Engineer: A tyrosine in a strand, flanked by acidic residues, marks this site on glutaredoxin. The binder is a nanobody.

The target sequence is MFRIYGKEGCGSCQKLIMVMELLGKEYDYLILGDDFTEDEFEEKFPNKTLLPQVEYDGKYIGNGNETVQYLKEHRIF

The starting design is QVQLVESGGGLVQTGDSLRLSCAASGRTSSLIYLGWFRQAPGKERELVAAIKWRSDSTYYADFAKGRFTISRDNAKNMLYLRMSSLKPEDTAVYYCAATRTSSGIGNYKAYRYWGQGTQVTVSS

Structure prediction before any mutation:
């Protein structure tokens, strides 16, 4: 299960969601202010300032671009 | 936050039609699915229909196929359920629900946001 930490109105977040949909990947989309706080984000992703940030089964994958690269390399369908 | 407010419930007779509405407000652009669930006394909430918020993809419970139609108006942040050929067994509280999870469309536990419900009662 992918967990995608983003925010409302985030273009990079929406791009990643589109990629996930095209590849048929299951995900949980978490929104700053609704599902997590800034403090929780900093605690979970120290020194990360970009959105989105992505986990797979509890393991950190990367930001939006890094996650797309991960999907290409691992051919996850 | 996402707020959902249902309207349009009431008392109707067998064979009647009824349209339910759900007004969504708050951070709605990130929603993935919205749906209608219903709960009869002593039962768990069950899926009636769901729609992907950004596409034409719809999903219906078997009892709803051919009788109920889910639709949306994203410009107005409205979700609708048109119910026709109503039967006494359709009597329930109907809930609007929303989720940001891509899976578990028919599972009420996958939905994070819920309205307070609107009663639909179908008399014989």
């Amino acid at each position: 299960m992918f967990r995608i930490y983003g925010k409302e109105g985030c273009g990079s977040c929406q791009k990643l969601i589109m990629v996930m949909e095209l590849l048929g990947k299951e995900y949980d989309y978490l929104i700053l202010g609704d599902d997590f706080t800034e403090d929780e984000f900093e605690e979970k992703f120290p020194n990360k300032t970009l959105l989105p940030q992505v986990e797979y089964d509890g393991k950190y994958i990367g930001n939006g671009n890094e996650t797309v690269q991960y999907l290409k390399e691992h051919r996850i369908f | 936050q996402v707020q959902l407010v249902e309207s349009g419930g009431g008392l109707v007779q067998t064979g009647d039609s009824l349209r339910l509405s759900c007004a969504a407000s708050g951070r709605t652009s990130s929603l993935i699915y919205l749906g209608w669930f219903r709960q009869a006394p002593g039962k768990e909430r069950e899926l009636v229909a769901a729609i992907k918020w950004r596409s034409d993809s719809t999903y219906y419970a078997d009892f709803a196929k051919g009788r109920f139609t889910i639709s949306r108006d994203n410009a107005k942040n409205m979700l609708y359920l048109r119910m026709s050929s109503l039967k006494p067994e359709d009597t329930a509280v109907y809930y609007c629900a929303a989720t940001r999870t891509s899976s578990g469309i028919g599972n009420y536990k996958a939905y994070r946001y819920w309205g307070q419900g609107t009663q639909v009662t179908v008399s014989s």

Analyst: Every structure here, and every gain, loss or tie, is a computational estimate rather than a measurement. Numbering runs sequentially along each chain, without an antibody scheme.

Engineer: What happens to binding if we go with p.Arg27His, p.Ser102Met and p.Ser103Arg in the nanobody?

Analyst: Predicted binding gets much weaker. In the starting design, CDR1 Arg27 forms a salt bridge with target Asp34, while CDR3 Ser102 hydrogen-bonds to the backbone of target Tyr27 and Ser103 rests against target Glu26. The variant cannot be placed reliably, so the cause is unresolved. The starting design remains the current lead.

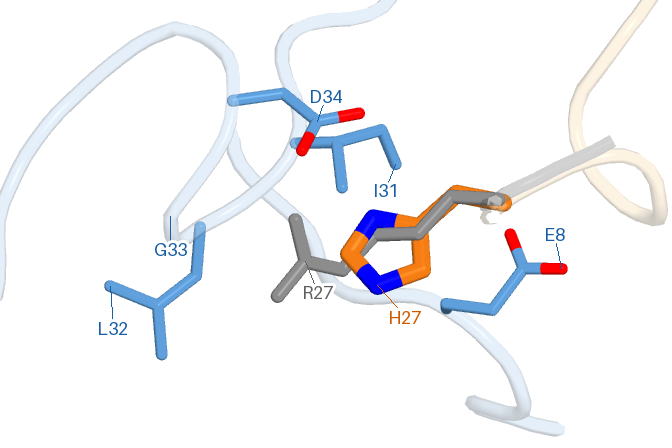
The site of p.Arg27His, with the old side chain gray, the new one orange, and target residues including Glu8 and Asp34 blue. Here and below, any dashes link polar atoms that lie close in one sampled model; the text follows the consensus of the predictions, so the two can differ.

Engineer: True or false: p.Ser30Tyr with p.Arg100Leu would outperform the current lead.

Analyst: False, it is predicted to fall far short. CDR3 Arg100 pairs backbones with target Tyr29 and forms salt bridges with target Asp34 and Asp35, while CDR1 Ser30 hydrogen-bonds to target Glu8. Leucine cannot replace that charge and tyrosine may crowd CDR1, though no dependable structure emerges to confirm either.

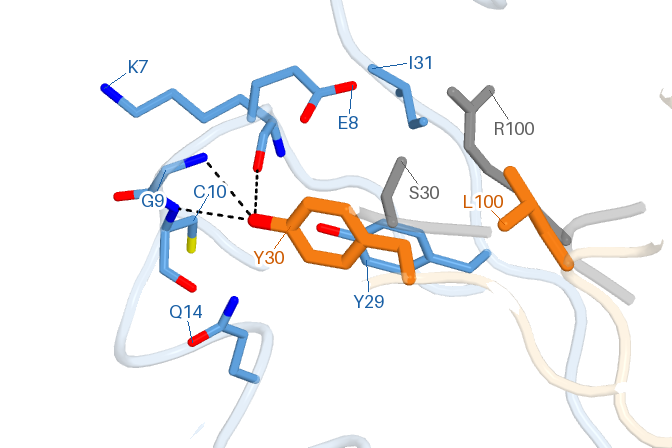
Mutations p.Ser30Tyr and p.Arg100Leu, with target Glu8, Tyr29 and Ile31.

Engineer: Identify the impact of p.Ile32Phe, p.Arg100Tyr and p.Ser103Asn on binding strength.

Analyst: Computed strength drops sharply. CDR1 Ile32 lies against target Tyr27, where phenylalanine may be too bulky, and binder position 100 again loses its charge beside the target's aspartates. Both are inferences, since the variant's placement is uncertain.

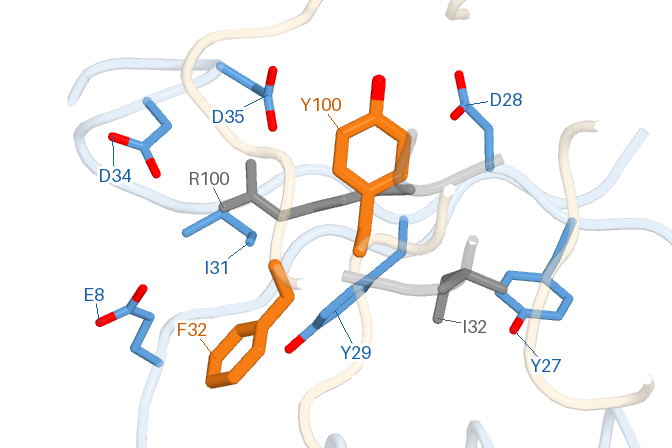
Mutations p.Arg100Tyr and p.Ile32Phe, with target Tyr27, Tyr29, Asp34 and Asp35.

Engineer: Do p.Ser30Thr, p.Ile32Val and p.Arg54Ser make the binder stick better?

Analyst: Yes, predicted binding improves, and this becomes the current lead. Binder Thr30 sits against target Glu8, Tyr29 and Ile31, without serine's hydrogen bonds to Glu8, and binder Thr28 and Ser29 lose their backbone bonds to that glutamate. Val32 still touches target Tyr27, while CDR2 position 54 has no stable contact before or after. These contacts do not readily explain the gain.

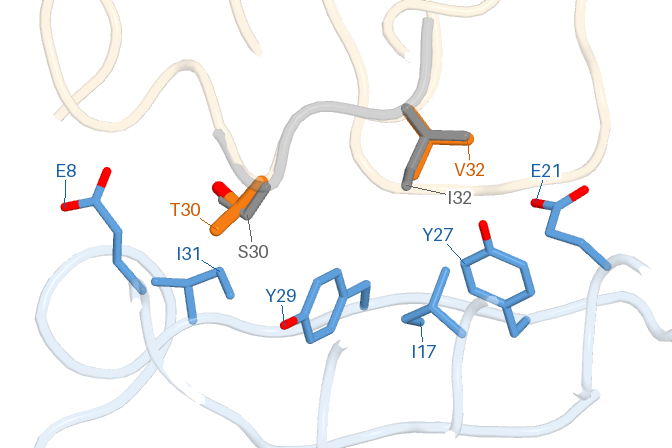
Mutations p.Ser30Thr and p.Ile32Val, with target Glu8, Tyr27, Tyr29 and Ile31.

Engineer: What happens with p.Arg27Phe, p.Thr30Met and p.Arg100Tyr?

Analyst: Modelled binding gets far weaker, and no trustworthy arrangement appears. Both binder arginines that pair with target Asp34 become neutral aromatics, which probably suit that acidic loop poorly. Methionine may also need more room than Thr30 occupies beside target Tyr29 and Ile31.

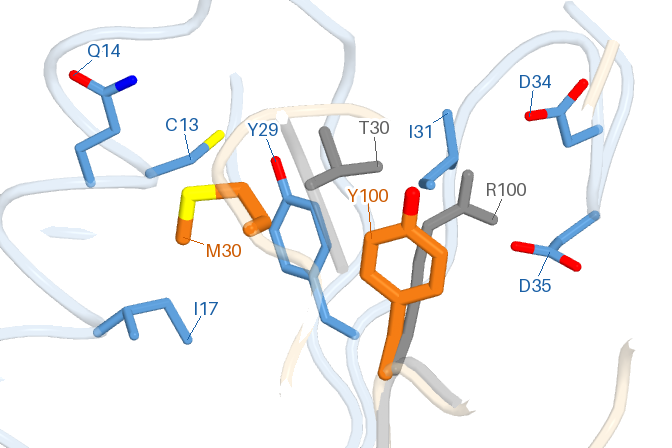
Mutations p.Arg100Tyr and p.Thr30Met, with target Tyr29, Ile31, Asp34 and Asp35.

Engineer: True or false: p.Trp53Thr with p.Thr101Arg would beat the current lead.

Analyst: True, it is predicted to bind better, and both mutations carry forward. CDR3 Thr101 hydrogen-bonds to target Asp28, whereas arginine lies along that aspartate and forms a salt bridge. Charge pairing is a plausible reason, although the CDR2 mutation, with no lasting contact either way, could help indirectly.

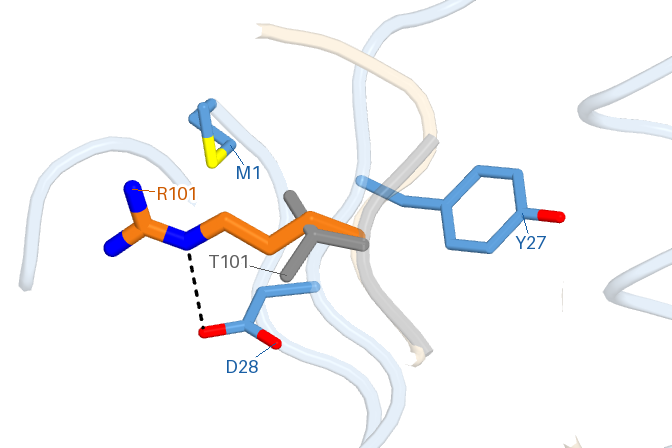
Mutation p.Thr101Arg, with target Met1, Tyr27 and Asp28.

Engineer: Identify the impact of p.Arg27His with p.Ser102Trp.

Analyst: Predicted binding strength decreases greatly. Binder His27 makes a hydrogen bond to target Asp34 in place of the salt bridge. Trp102 keeps the backbone pairing with target Tyr27 and reaches target Glu21, Gly24 and Lys25, but loses serine's additional hydrogen bond. Binder Lys52 also loses its salt bridge to Glu21. The added surface apparently cannot repay these polar losses.

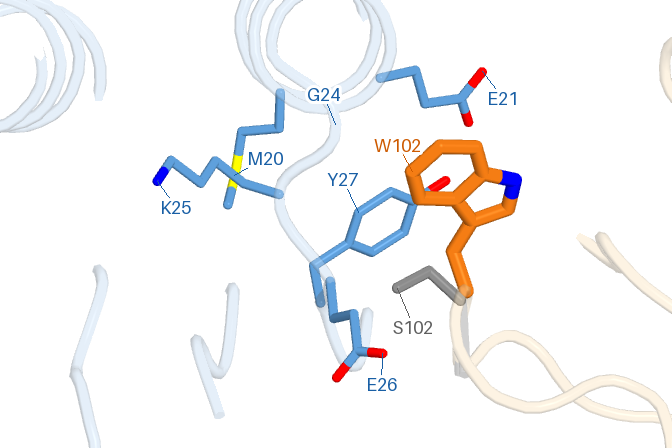
Mutation p.Ser102Trp, with target Glu21, Gly24, Lys25 and Tyr27.

Engineer: Does the binder hold on better with p.Arg101Lys and p.Ser102Tyr?

Analyst: No, it is expected to bind much worse. Lysine retains the charge facing target Asp28, though with shorter reach, and tyrosine puts a ring where a small serine bonds to the target backbone. Crowding is plausible, but without a credible model of the complex neither mutation is cleared.

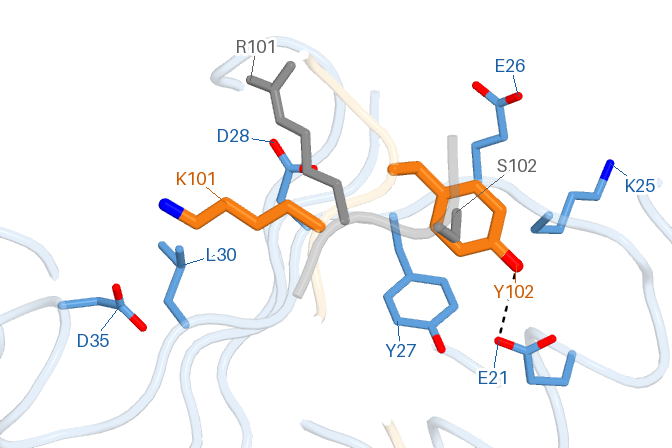
Mutations p.Ser102Tyr and p.Arg101Lys, with target Glu26, Tyr27 and Asp28.

Engineer: What happens if we go with p.Thr30Tyr and p.Arg112Tyr?

Analyst: Computed binding gets much weaker. Binder Tyr30 reaches Gln14 and Ile17 on the target helix, leaving target Glu8 and Ile31. CDR3 position 112 trades salt bridges with target Asp28 and Asp35 for a hydrogen bond to Asp28, and Arg100 loses its bridge to target Asp34. Lost charge pairing may outweigh the gains, which include a bridge from binder Arg27 to target Glu8.

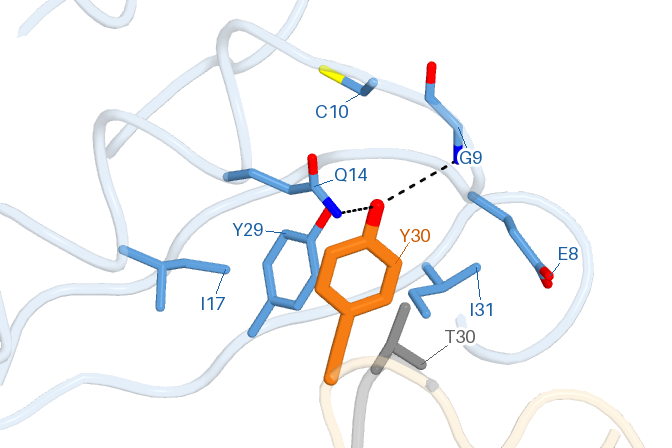
Mutation p.Thr30Tyr, with target Glu8, Gln14, Ile17 and Tyr29.

Engineer: True or false: p.Thr30Ser with p.Arg101Thr would outperform the current lead.

Analyst: False, it is predicted to underperform by a wide margin. Both restore starting residues. Binder Ser30 keeps target Tyr29 but lets go of Glu8 and Ile31, while Thr101 touches target Met1 and exchanges the salt bridge with target Asp28 for a hydrogen bond. This suggests that the methyl group at 30, the charge at 101, or both are useful.

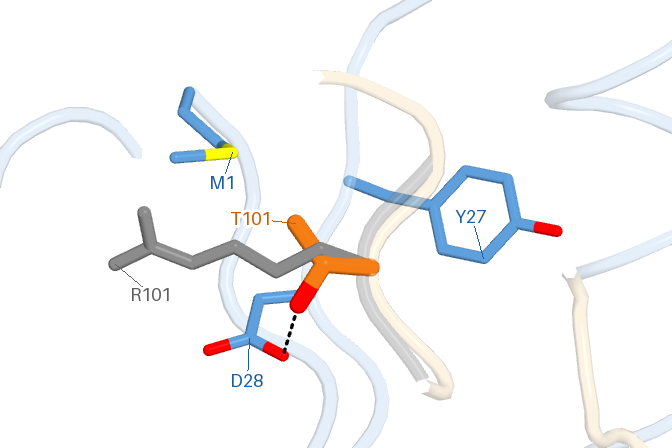
Mutation p.Arg101Thr, with target Met1, Tyr27 and Asp28.

Engineer: Identify the impact of p.Tyr33Ile, p.Ser55Leu and p.Lys109Glu.

Analyst: Predicted strength is essentially unaffected, so the current lead stays. None of the old residues steadily touches the target. CDR2 Leu55 now meets Met18, Glu21 and Leu22 on the target helix, but other contacts shift, with binder Ser29 losing its hydrogen bond to target Glu8 and Thr30 leaving target Tyr29. Gains and losses may cancel.

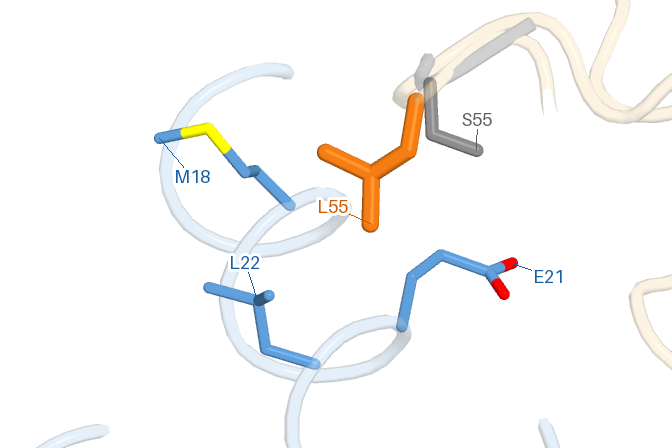
Mutation p.Ser55Leu, with target Met18, Glu21 and Leu22 and the old binder overlaid on the new pose.

Engineer: Do p.Arg100Asn, p.Arg101His and p.Ser103Tyr make it stick better?

Analyst: No, modelled binding is far worse, with no well-defined docking. CDR3 gives up arginines that pair with target Asp28, Asp34 and Asp35. Asparagine and histidine are shorter and largely uncharged, so they probably match this acidic patch poorly. The tyrosine's share is unknown.

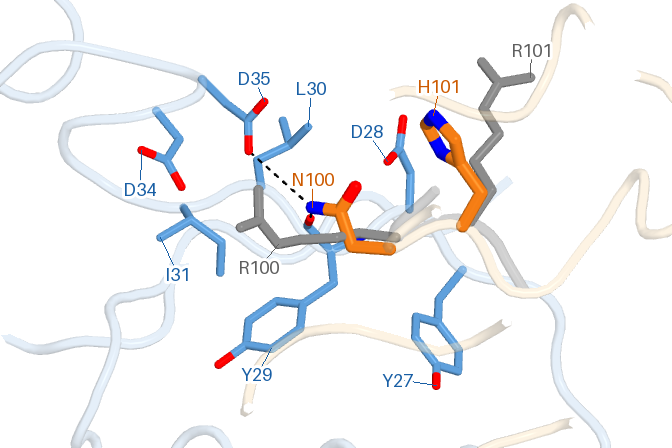
Mutations p.Arg100Asn and p.Arg101His, with target Asp28, Tyr29, Asp34 and Asp35.

Engineer: What happens to binding with p.Arg27Trp and p.Arg112Leu?

Analyst: It is predicted to weaken severely. Binder Arg27 pairs with target Asp34, and Arg112 with target Asp28 and Asp35. Hydrophobic replacements cannot form those salt bridges, a likely explanation, though the variant's position is too uncertain to show new contacts.

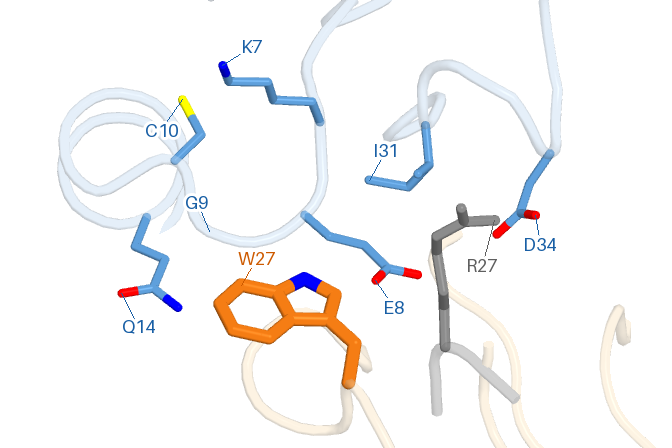
Mutation p.Arg27Trp, with target Glu8, Ile31 and Asp34.

Engineer: True or false: p.Arg27Asn, p.Val32Met and p.Ser103Tyr together would beat the current lead.

Analyst: False, predicted binding is much poorer. Binder Asn27 touches target Glu8 but loses Asp34, and Met32 only grazes target Glu21 and Tyr27. Tyr103 spreads over target Met1, Glu26 and Tyr27, yet Arg100 loses its backbone bond to target Tyr29. The binder seems less well seated along the strand.

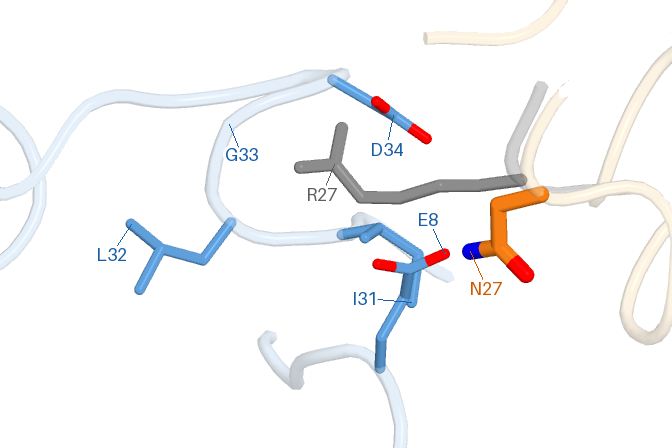
Mutation p.Arg27Asn, with target Glu8, Gly33 and Asp34.

Engineer: Identify the impact of p.Tyr33Ile, p.Lys52Arg and p.Ser55Leu.

Analyst: Computed binding strength increases, making this the current lead. CDR2 Arg52 keeps the salt bridge to target Glu21, Leu55 settles against target Glu21 and Leu22, and Ser54 now touches Glu21 too. Binder Val32 takes over contact with target Tyr29 from Thr30, while Ile33 has no stable contact. The earlier tie shares two of these mutations, so the difference could come from adding Arg52 or from keeping Lys109.

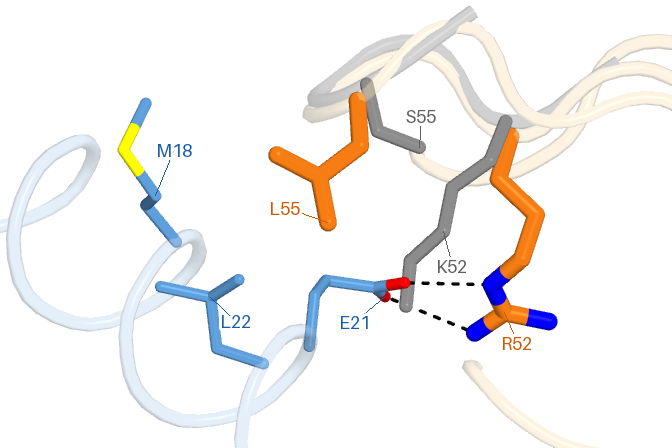
Mutations p.Ser55Leu and p.Lys52Arg, with target Met18, Glu21 and Leu22 and the old binder overlaid on the new pose.

Engineer: Does it bind better with p.Arg27Lys, p.Ser54Leu and p.Leu55His?

Analyst: No, predicted binding is worse. Binder Lys27 preserves the salt bridge with target Asp34, and Leu54 adds contact with target Met18. His55 hydrogen-bonds to target Glu21 but gives up leucine's packing against target Leu22. That lost hydrophobic contact may matter, while the retained charge at 27 may limit the damage.

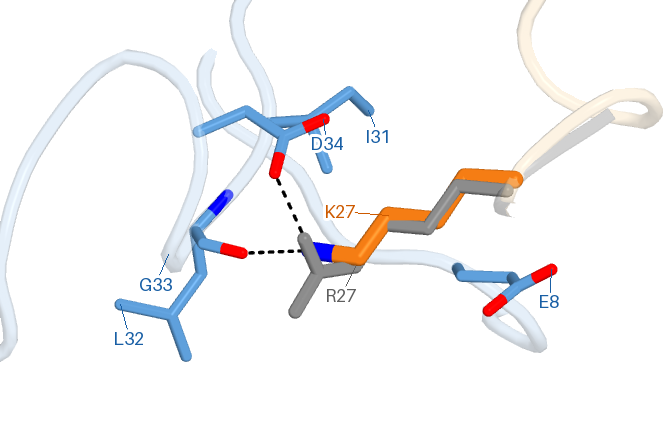
Mutation p.Arg27Lys, with target Glu8, Leu32 and Asp34.

Engineer: What happens if we go with p.Ser29His, p.Arg100Val and p.Ser103Lys?

Analyst: Expected binding gets far weaker, and the complex has no reliable geometry. In the current lead, binder Ser29 makes a backbone hydrogen bond to target Gln14. Valine removes the charge Arg100 offers target Asp34 and Asp35, and a lysine near target Glu26 apparently cannot compensate.

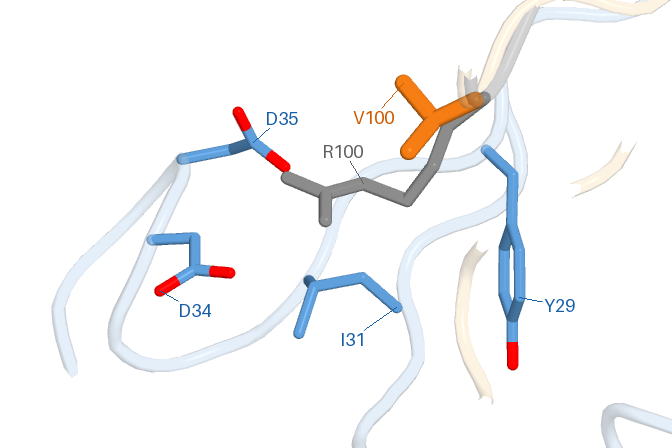
Mutation p.Arg100Val overlaid on the earlier design's pose, with target Tyr29, Ile31, Asp34 and Asp35.

Engineer: True or false: p.Leu55Ile with p.Asn107Ser would outperform the current lead.

Analyst: False, the two are predicted to roughly tie, so neither mutation is kept. Ile55 covers target Glu21 and Leu22 as leucine does, and CDR3 position 107 has no persistent contact either way. This patch of helix seems to accept either aliphatic shape.

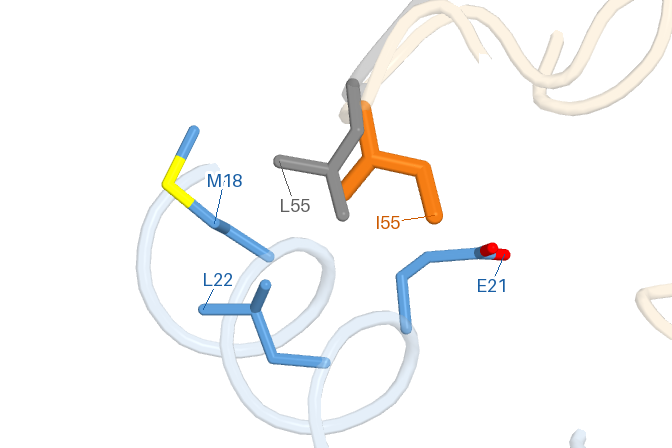
Mutation p.Leu55Ile, with target Met18, Glu21 and Leu22.

Engineer: Which design comes out best overall?

Analyst: The one carrying p.Ser30Thr, p.Ile32Val, p.Tyr33Ile, p.Lys52Arg, p.Trp53Thr, p.Arg54Ser, p.Ser55Leu and p.Thr101Arg. It is predicted to bind far better than the start, with a confidently modelled interface.

Its sequence is QVQLVESGGGLVQTGDSLRLSCAASGRTSTLVILGWFRQAPGKERELVAAIRTSLDSTYYADFAKGRFTISRDNAKNMLYLRMSSLKPEDTAVYYCAATRRSSGIGNYKAYRYWGQGTQVTVSS

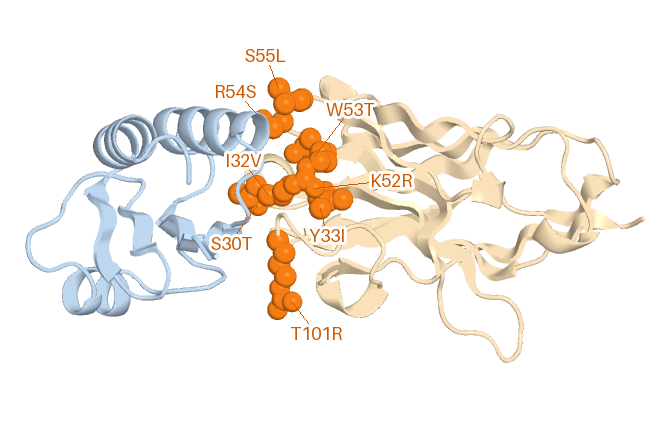
The whole final complex, with the target pale blue, the binder pale orange, and side chains that differ from the start as orange spheres.

Engineer: What does this target want from a binder?

Analyst: The predictions favor positive charge facing its acidic residues: binder Arg27, Arg100 and Arg112 at target Asp34 and Asp35, and Arg52 at target Glu21. Arg101 arrives in an improving step, though its bridge to target Asp28 is not a steady feature of the final model.

Along the target strand, they favor compact side chains at binder Thr30, Val32 and Ser102, with backbone pairing from Arg100 to target Tyr29 and from Ser102 to target Tyr27. At the helix, they favor leucine or isoleucine at binder position 55 against target Leu22.

They disfavor neutral replacements at binder positions 27, 100 and 112, and bulky residues at 30, 32, 102 and 103, even where these add contacts. Because every step combines mutations, each preference for a single position remains an inference.